# Tuning a minibinder against a VapC family toxin

The target is a type II toxin-antitoxin system VapC family toxin from Acidobacteriota.

Target sequence: MNQIFYADSSVLVKRHVSEIGSAWFQNLLLPASNNSIITAKLSIVEVFSAFNRRKREAKISQIDYNDFAKDFSTISNNEYLILELSDLIIVESNRLLETHPLRAGDAIQLATAIYARNMLRNSRLPFPIFLASDNKLLDAAVAEGFTTDNPNLHP

Starting binder sequence: EEDEDDEEDFEEMLEYLEEEFEELAKQADEDDAEDVEYLLEVVEEFEDQYYKDKDHKSGKHHSYRSQIKFLQFILRQLEAKVREKQ

The two are predicted to dock like this:
């Protein structure tokens, strides 16, 4: 019940924009679960990018966008554990790019999750479950030793 | 930005964090105390690096806030683990 997740920006979007996996992800975050979400600072920009893209594509209204942006900002400040980009994460991202077919943003997401896992492993705490929607990112996470899940598999 | 005020607040956060890990180690069983003591060493390493940066005026102390918040998160997870065994 008290689980630790690392969530890529595509997963974070599902809390706000109603799409496949949204109900599942929202259920993970019910207060009674006491689950924790770790993500990268980069996710802030990527989630806002995703909201704006959906608005440009007429998939959400301006009013929806305003609500989602406000809610996401509040939740980010109050609920998520957001990890800053560091030199260690940059070095790890470059290693991941050499070994996996990832975009730079995805490499930063996975490198940030690896950093969090290393700190938790050294304390014998449960490892984060890595959540993402992109198969290349999920495959890389599995290869790096993560248990993973894809919200798109949870209608 | 408020470099001197930030330095004093950061140093207080480090001292408080060290005190909290030390107290938790006293409450934990032998295995959990080992994990807590490892994290105390990590905090001490951050502290050593912070004072080296401060002496050389590198301006890197803002980057350590995220790391300290993560250590506080880990402390709360370990507290819950220790509490469950009691």
């Amino acid at each position: 019940m008290n689980q630790i997740f690392y969530a890529d920006s595509s997963v974070l979007v599902k809390r706000h924009v109603s799409e496949i996996g949204s109900a599942w992800f929202q259920n993970l975050l019910l207060p009674a679960s006491n689950n924790s979400i770790i993500t990268a600072k980069l996710s802030i920009v990527e989630v806002f990018s995703a909201f704006n893209r959906r608005k440009r594509e007429a998939k959400i209204s301006q009013i929806d966008y305003n609500d989602f942006a406000k809610d996401f900002s509040t939740i980010s400040n109050n609920e998520y554990l957001i990890l800053e980009l560091s030199d260690l994460i940059i070095v790890e991202s470059n290693r991941l790019l050499e070994t996996h077919p990832l975009r730079a943003g995805d490499a930063i997401q996975l490198a940030t999750a690896i950093y969090a896992r290393n700190m938790l492993r050294n304390s014998r705490l449960p490892f984060p479950i890595f959540l993402a929607s992109d198969n290349k990112l999920l495959d890389a996470a599995v290869a790096e030793g993560f248990t993973t899940d894809n919200p798109n598999l949870h209608p | 930005e408020e470099d001197e005020d930030d330095e004093e607040d950061f140093e207080e956060m480090l001292e408080y964090l060290e005190e909290e890990f030390e107290e938790l180690a006293k409450q934990a069983d032998e295995d959990d105390a080992e994990d807590v003591e490892y994290l105390l060493e990590v905090v001490e390493e951050f502290e050593d690096q912070y004072y080296k940066d401060k002496d050389h005026k590198s301006g890197k102390h803002h980057s350590y806030r995220s790391q300290i918040k993560f250590l506080q998160f880990i402390l709360r997870q370990l507290e819950a683990k220790v509490r469950e065994k009691q």

Every structure and binding outcome here comes from prediction rather than measurement.

## Helix 3 and the target's strands

The first candidate, S66H, registers as a predicted affinity gain. The binder's Ser66, on helix 3, rests against the target's Glu84. Histidine hydrogen bonds to that glutamate and also reaches the target's Lys41 and Ile82, probably helping because its ring offers both a hydrogen bond donor and a broad packing surface. Nearby, the binder's Lys69 picks up a hydrogen bond to the backbone of target Asn77. S66H is carried forward.

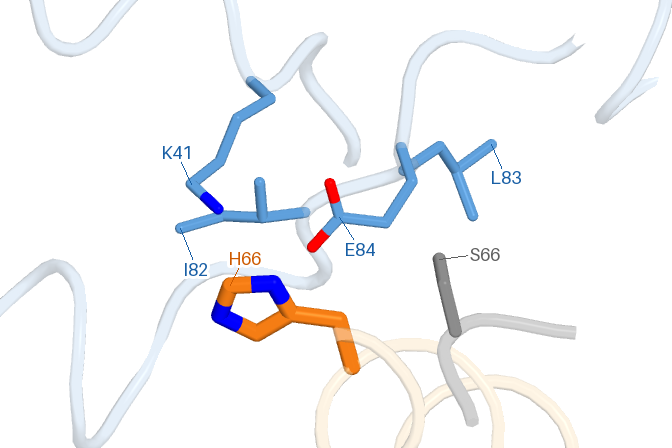
S66H, with the old side chain in gray, the new one in orange, and target residues Lys41, Ile82, Leu83 and Glu84 in blue. Each close-up shows one of several predicted models, with close polar atoms joined by dashes; some don't hold up in repeat predictions, and the text doesn't count them.

For the F70Y variant, the modelled interface binds about as well as that of the best design so far. The binder's Phe70 sits on a hydrophobic patch formed by the target's Ile38, Leu83, Ala116 and Met119. Tyrosine keeps these contacts, adds target Leu81 and hydrogen bonds to the Ala116 backbone. The new bond may only repay the cost of stripping water from the hydroxyl. Phe70 stays.

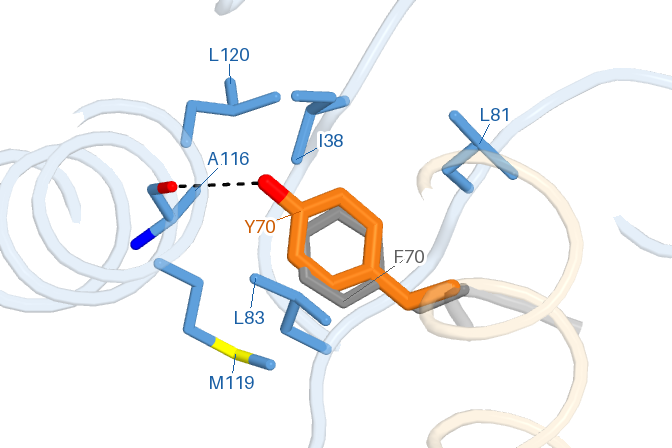
F70Y among target residues Ile38, Leu81, Leu83, Ala116, Met119 and Leu120.

The prediction for H66E+I74K is severely impaired binding. The binder's His66 had been bonded to target Glu84, and its Ile74 lay against target Met119, but this variant cannot be placed reliably on the target. A carboxylate facing a glutamate and a charge on a hydrophobic surface are both plausible causes. Neither substitution is kept.

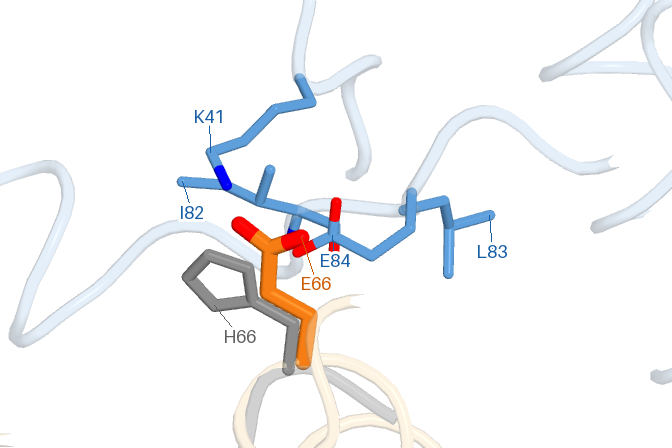
H66E laid onto the earlier design's pose, near target residues Lys41, Ile82, Leu83 and Glu84.

If F70L+L71F is made, binding is expected to be poorer. The binder's Leu70 touches target Met119 and Leu120 but gives up Ile38, Leu83 and Ala116. Binder Leu71 only grazed Met119, and phenylalanine there finds no lasting partner. The binder shifts, and its His66 leaves the target's Lys41 and Ile82. I suspect leucine cannot span the patch as a ring does, though the two substitutions are not separated here. The pair is dropped.

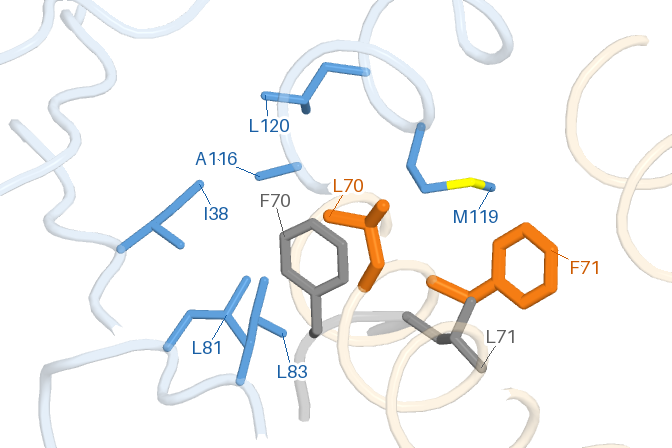
F70L+L71F with target residues Ile38, Leu81, Leu83, Ala116, Met119 and Leu120.

## The hydrophobic face of helix 3 and its neighbors

E20Q+L78I makes predicted binding stronger. Binder position 20, on helix 1, has no persistent target contact as either residue. On helix 3, Leu78 lay against the target's Ser123 and Leu125, and isoleucine keeps only Leu125. New packing appears around it, however: binder Leu39 meets target Ser123, binder Ile74 meets target Leu120, and binder Lys81 meets target Leu125. The branched side chain may let its neighbors settle closer, but an indirect effect of removing the charge at position 20 cannot be excluded. Both substitutions are carried forward.

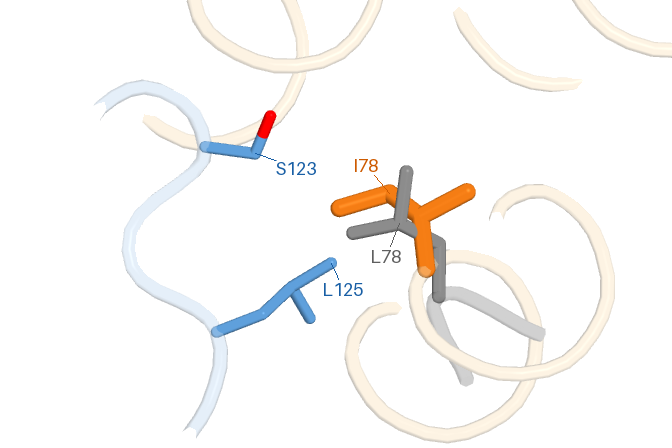
L78I beside target residues Ser123 and Leu125.

The L39A+V42I+F70Y+F73A variant is predicted to be a far weaker binder than the best design so far. It has no dependable pose, so only the old contacts can guide us. On binder helix 2, Leu39 and Val42 touched the target's Ser123 and Met119 respectively. On helix 3, Phe70 covered its patch and Phe73 lay across target Ile4, Ser36 and Leu81. Since F70Y alone was tolerated earlier, the packing removed by the two alanines is the likelier problem. The candidate is set aside.

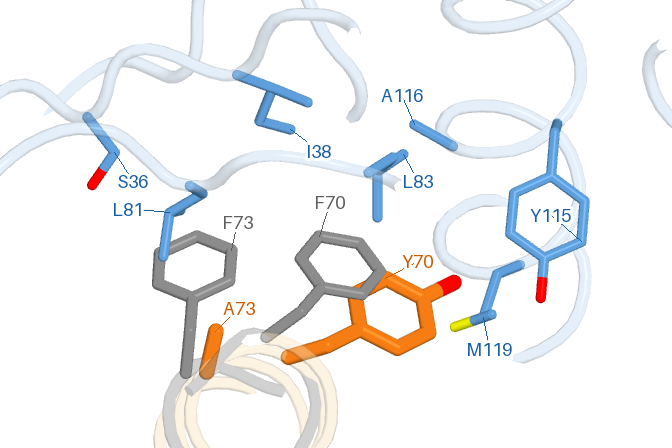
F70Y+F73A laid onto the earlier design's pose, with target residues including Ser36, Ile38, Leu81, Leu83 and Met119.

F73V is flagged for a large predicted affinity loss. Valine still reaches the target's Ile4 and Leu81 but misses Ser36. Despite some new contacts elsewhere, binder Phe70 loses target Leu83, and binder Tyr38 loses its hydrogen bond to target Asn122. As a lone substitution, this suggests that hydrophobicity is not enough at position 73, and that these strands need the reach and flat face of the ring. Phe73 is retained.

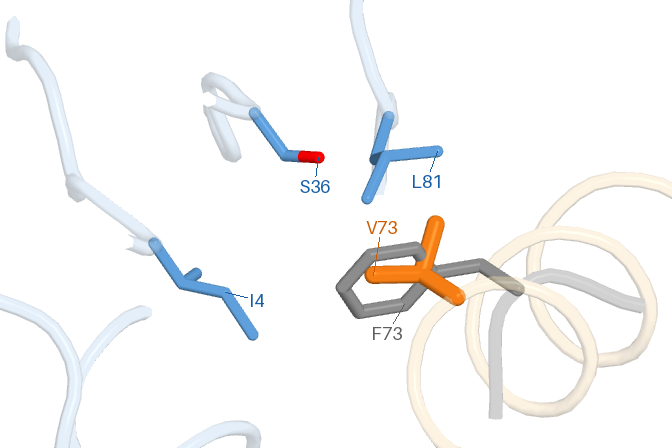
F73V against target residues Ile4, Ser36 and Leu81.

For D35S+Y38W+Q67D+F70M, the computed interface binds much worse. On binder helix 2, Ser35 cannot make the salt bridge that Asp35 had with target Arg124, while Trp38 loses the tyrosine's packing on target Met119 and its hydrogen bond to Asn122. On helix 3, Asp67 gains a hydrogen bond to target Tyr115 where glutamine had no regular contact, and Met70 trades target Ile38 for Leu120. Binder His66 also comes away from target Lys41 and Ile82. No single substitution can be blamed, and none is kept.

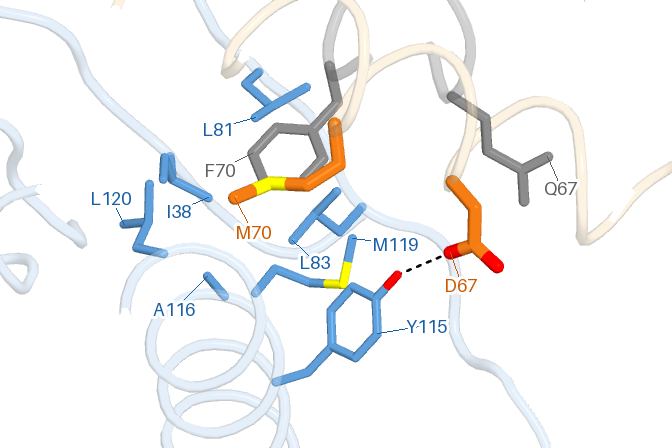
F70M+Q67D with target residues including Ile38, Leu83, Tyr115, Met119 and Leu120.

Modelling Y38Q+H66N+I74L+K81M gives greatly impaired binding. The binder's Gln38 only brushes target Asn122, where tyrosine had bonded and also covered Met119. Binder Asn66 hydrogen bonds to target Glu84 but loses Lys41, and binder Leu74 touches target Met119 instead of Leu120. The binder's Met81 lacks the amino group with which lysine bonded to the backbone of target Ser123 and Arg124. A looser hold on that stretch could explain the result, although the effects are entangled. The best design so far is unchanged.

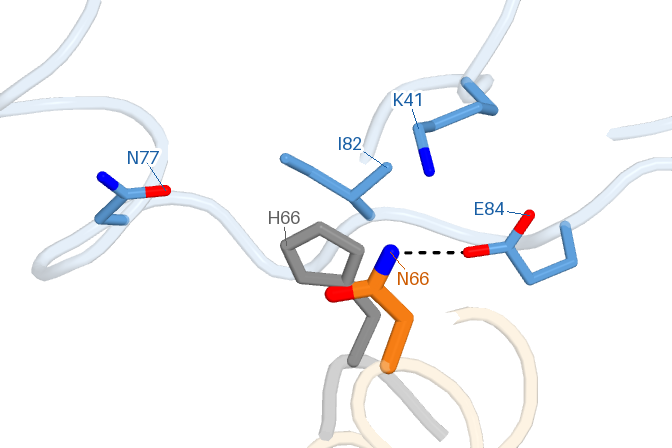
H66N near target residues Lys41, Asn77, Ile82 and Glu84.

If I74L is made alone, binding is expected to be better. Both side chains sit against the target's Leu120, so the contacts do not explain the gain. Leucine generally suits a helix better than isoleucine, which may contribute. The result also makes I74L an unlikely culprit in the previous candidate. Leu74 is carried forward.

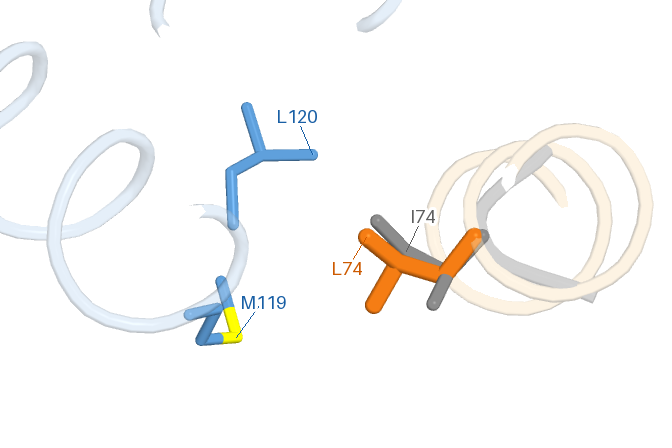
I74L beside target residues Met119 and Leu120.

## The target's Arg124 and Glu84 loops and the patch between them

D31E makes essentially no difference to predicted binding. The binder's Asp31, on helix 2, has a backbone hydrogen bond with target Arg124. The longer glutamate keeps it and adds packing and a salt bridge to the same arginine. An ion pair between flexible side chains often buys little in water, which may be the case here. Asp31 stays.

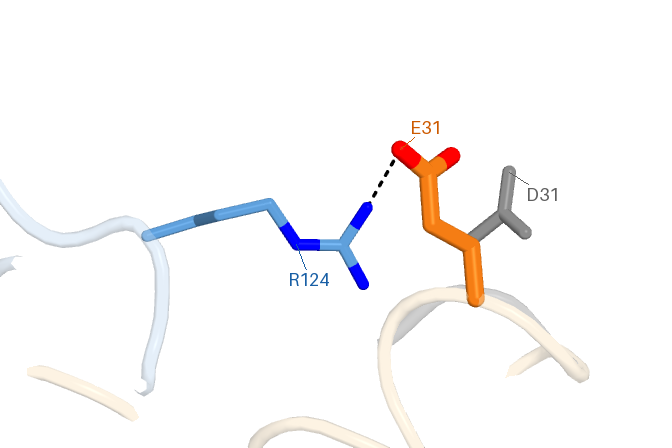
D31E next to target residue Arg124.

The S63A variant is computed to bind much like the best design so far. Serine and alanine at this helix 3 position both just skim the target's Glu84, so the hydroxyl seems to contribute little. The substitution is not adopted from this candidate.

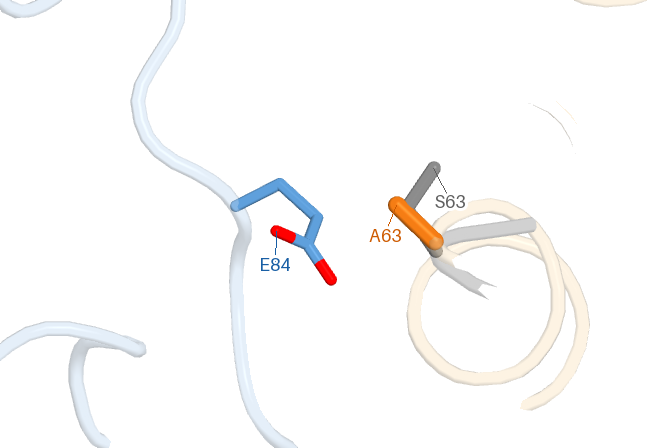
S63A next to target residue Glu84.

D35G comes up as roughly neutral for predicted affinity. The binder's Asp35 packed against target Ser123 and Arg124 and formed a salt bridge with the latter, whereas glycine hardly touches them. Binder Tyr38 also loses its hydrogen bond to target Asn122. However, the binder's Asp31 now pairs with Arg124, so one carboxylate appears to cover for another. The best design so far stands.

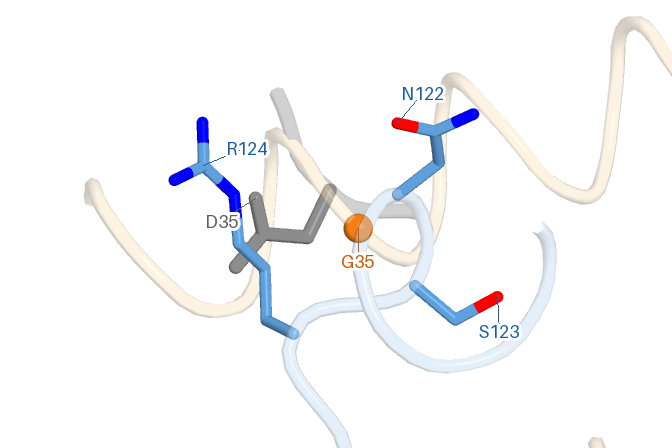
D35G with target residues Asn122, Ser123 and Arg124.

For the D35G+Y38F+H62T+S63A variant, the modelled interface binds better. With glycine at position 35, the salt bridge to target Arg124 again passes to binder Asp31. The binder's Phe38 stays against target Met119 and Asn122, without the tyrosine's hydrogen bond or its Ser123 contact, and binder Val42 joins it on Met119, although binder Leu74 loses target Leu120.

Around the target's Glu84, binder Thr62 makes a glancing contact that histidine did not sustain, Ala63 now packs, and His66 regains its hydrogen bond. D35G and S63A were each neutral alone, so the gain could come from Y38F, H62T or the combination, perhaps because smaller side chains allow a closer fit. All four are carried forward.

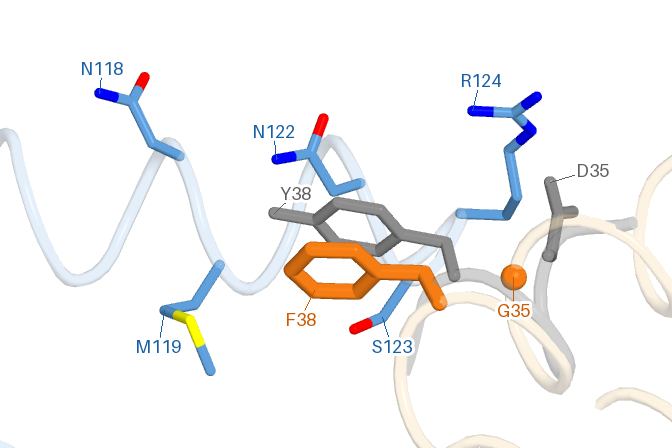
Y38F+D35G with target residues Asn118, Met119, Asn122, Ser123 and Arg124.

The prediction for F70A is impaired binding. Where the binder's Phe70 covered target Ile38, Leu83 and Met119, alanine only grazes Leu81. The binder moves, its Phe38 and Val42 leave Met119, and its Asp31 loses the salt bridge to target Arg124. The ring therefore seems to help position helix 2 as well as fill its own patch. Phe70 is retained.

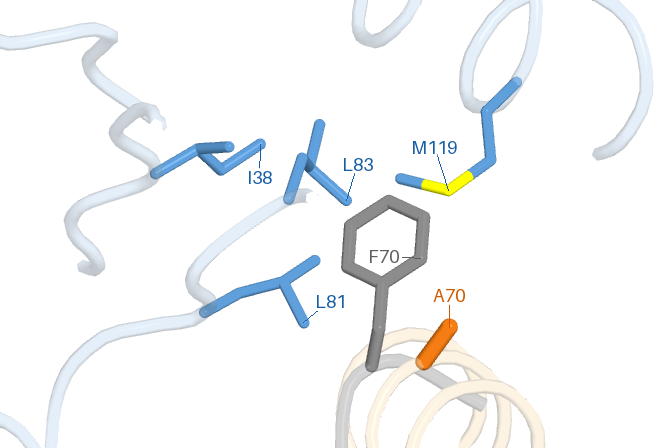
F70A among target residues Ile38, Leu81, Leu83 and Met119.

## The whole interface

The best design overall carries E20Q+D35G+Y38F+H62T+S63A+S66H+I74L+L78I. It is predicted to bind far better than the starting design, and its interface is modelled with confidence.

Final binder sequence: EEDEDDEEDFEEMLEYLEEQFEELAKQADEDDAEGVEFLLEVVEEFEDQYYKDKDHKSGKHTAYRHQIKFLQFLLRQIEAKVREKQ

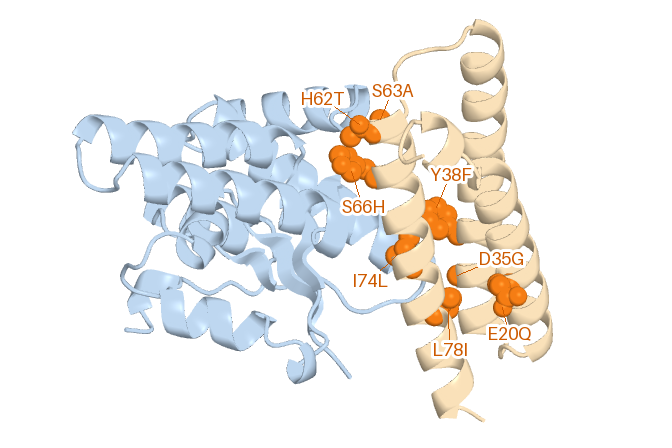
The final complex, with the target in pale blue, the binder in pale orange and the side chains that differ from the start as orange spheres.

Above all, the predictions favor two aromatic rings on binder helix 3: Phe73 over the target's Ile4, Ser36 and Leu81, and Phe70 over its Ile38, Leu83 and Met119. Tyrosine is also tolerated at position 70. Histidine is favored over serine at binder position 66, where it packs on target Ile82 and bonds to Glu84, and a small residue fits at 63. Further along the helix, the predictions favor leucine at 74 and, less certainly, isoleucine at 78. The best design also keeps Gln77 against target Leu125, with binder Arg65, Lys69 and Lys81 donating hydrogen bonds to the target backbone.

On binder helix 2, the favored arrangement has hydrophobic side chains at 38, 39 and 42 along the target's Met119 to Ser123 stretch, and acidic ones, here Asp31 and Glu34, within reach of target Arg124. An additional salt bridge to that arginine brings no clear predicted benefit.

The main thing to avoid is replacing either helix 3 ring with a small side chain. On the weaker evidence of combined substitutions, the predictions also argue against pairing an acid at binder position 66 with a lysine at 74, and against removing the ring at 38 together with the amino group at 81.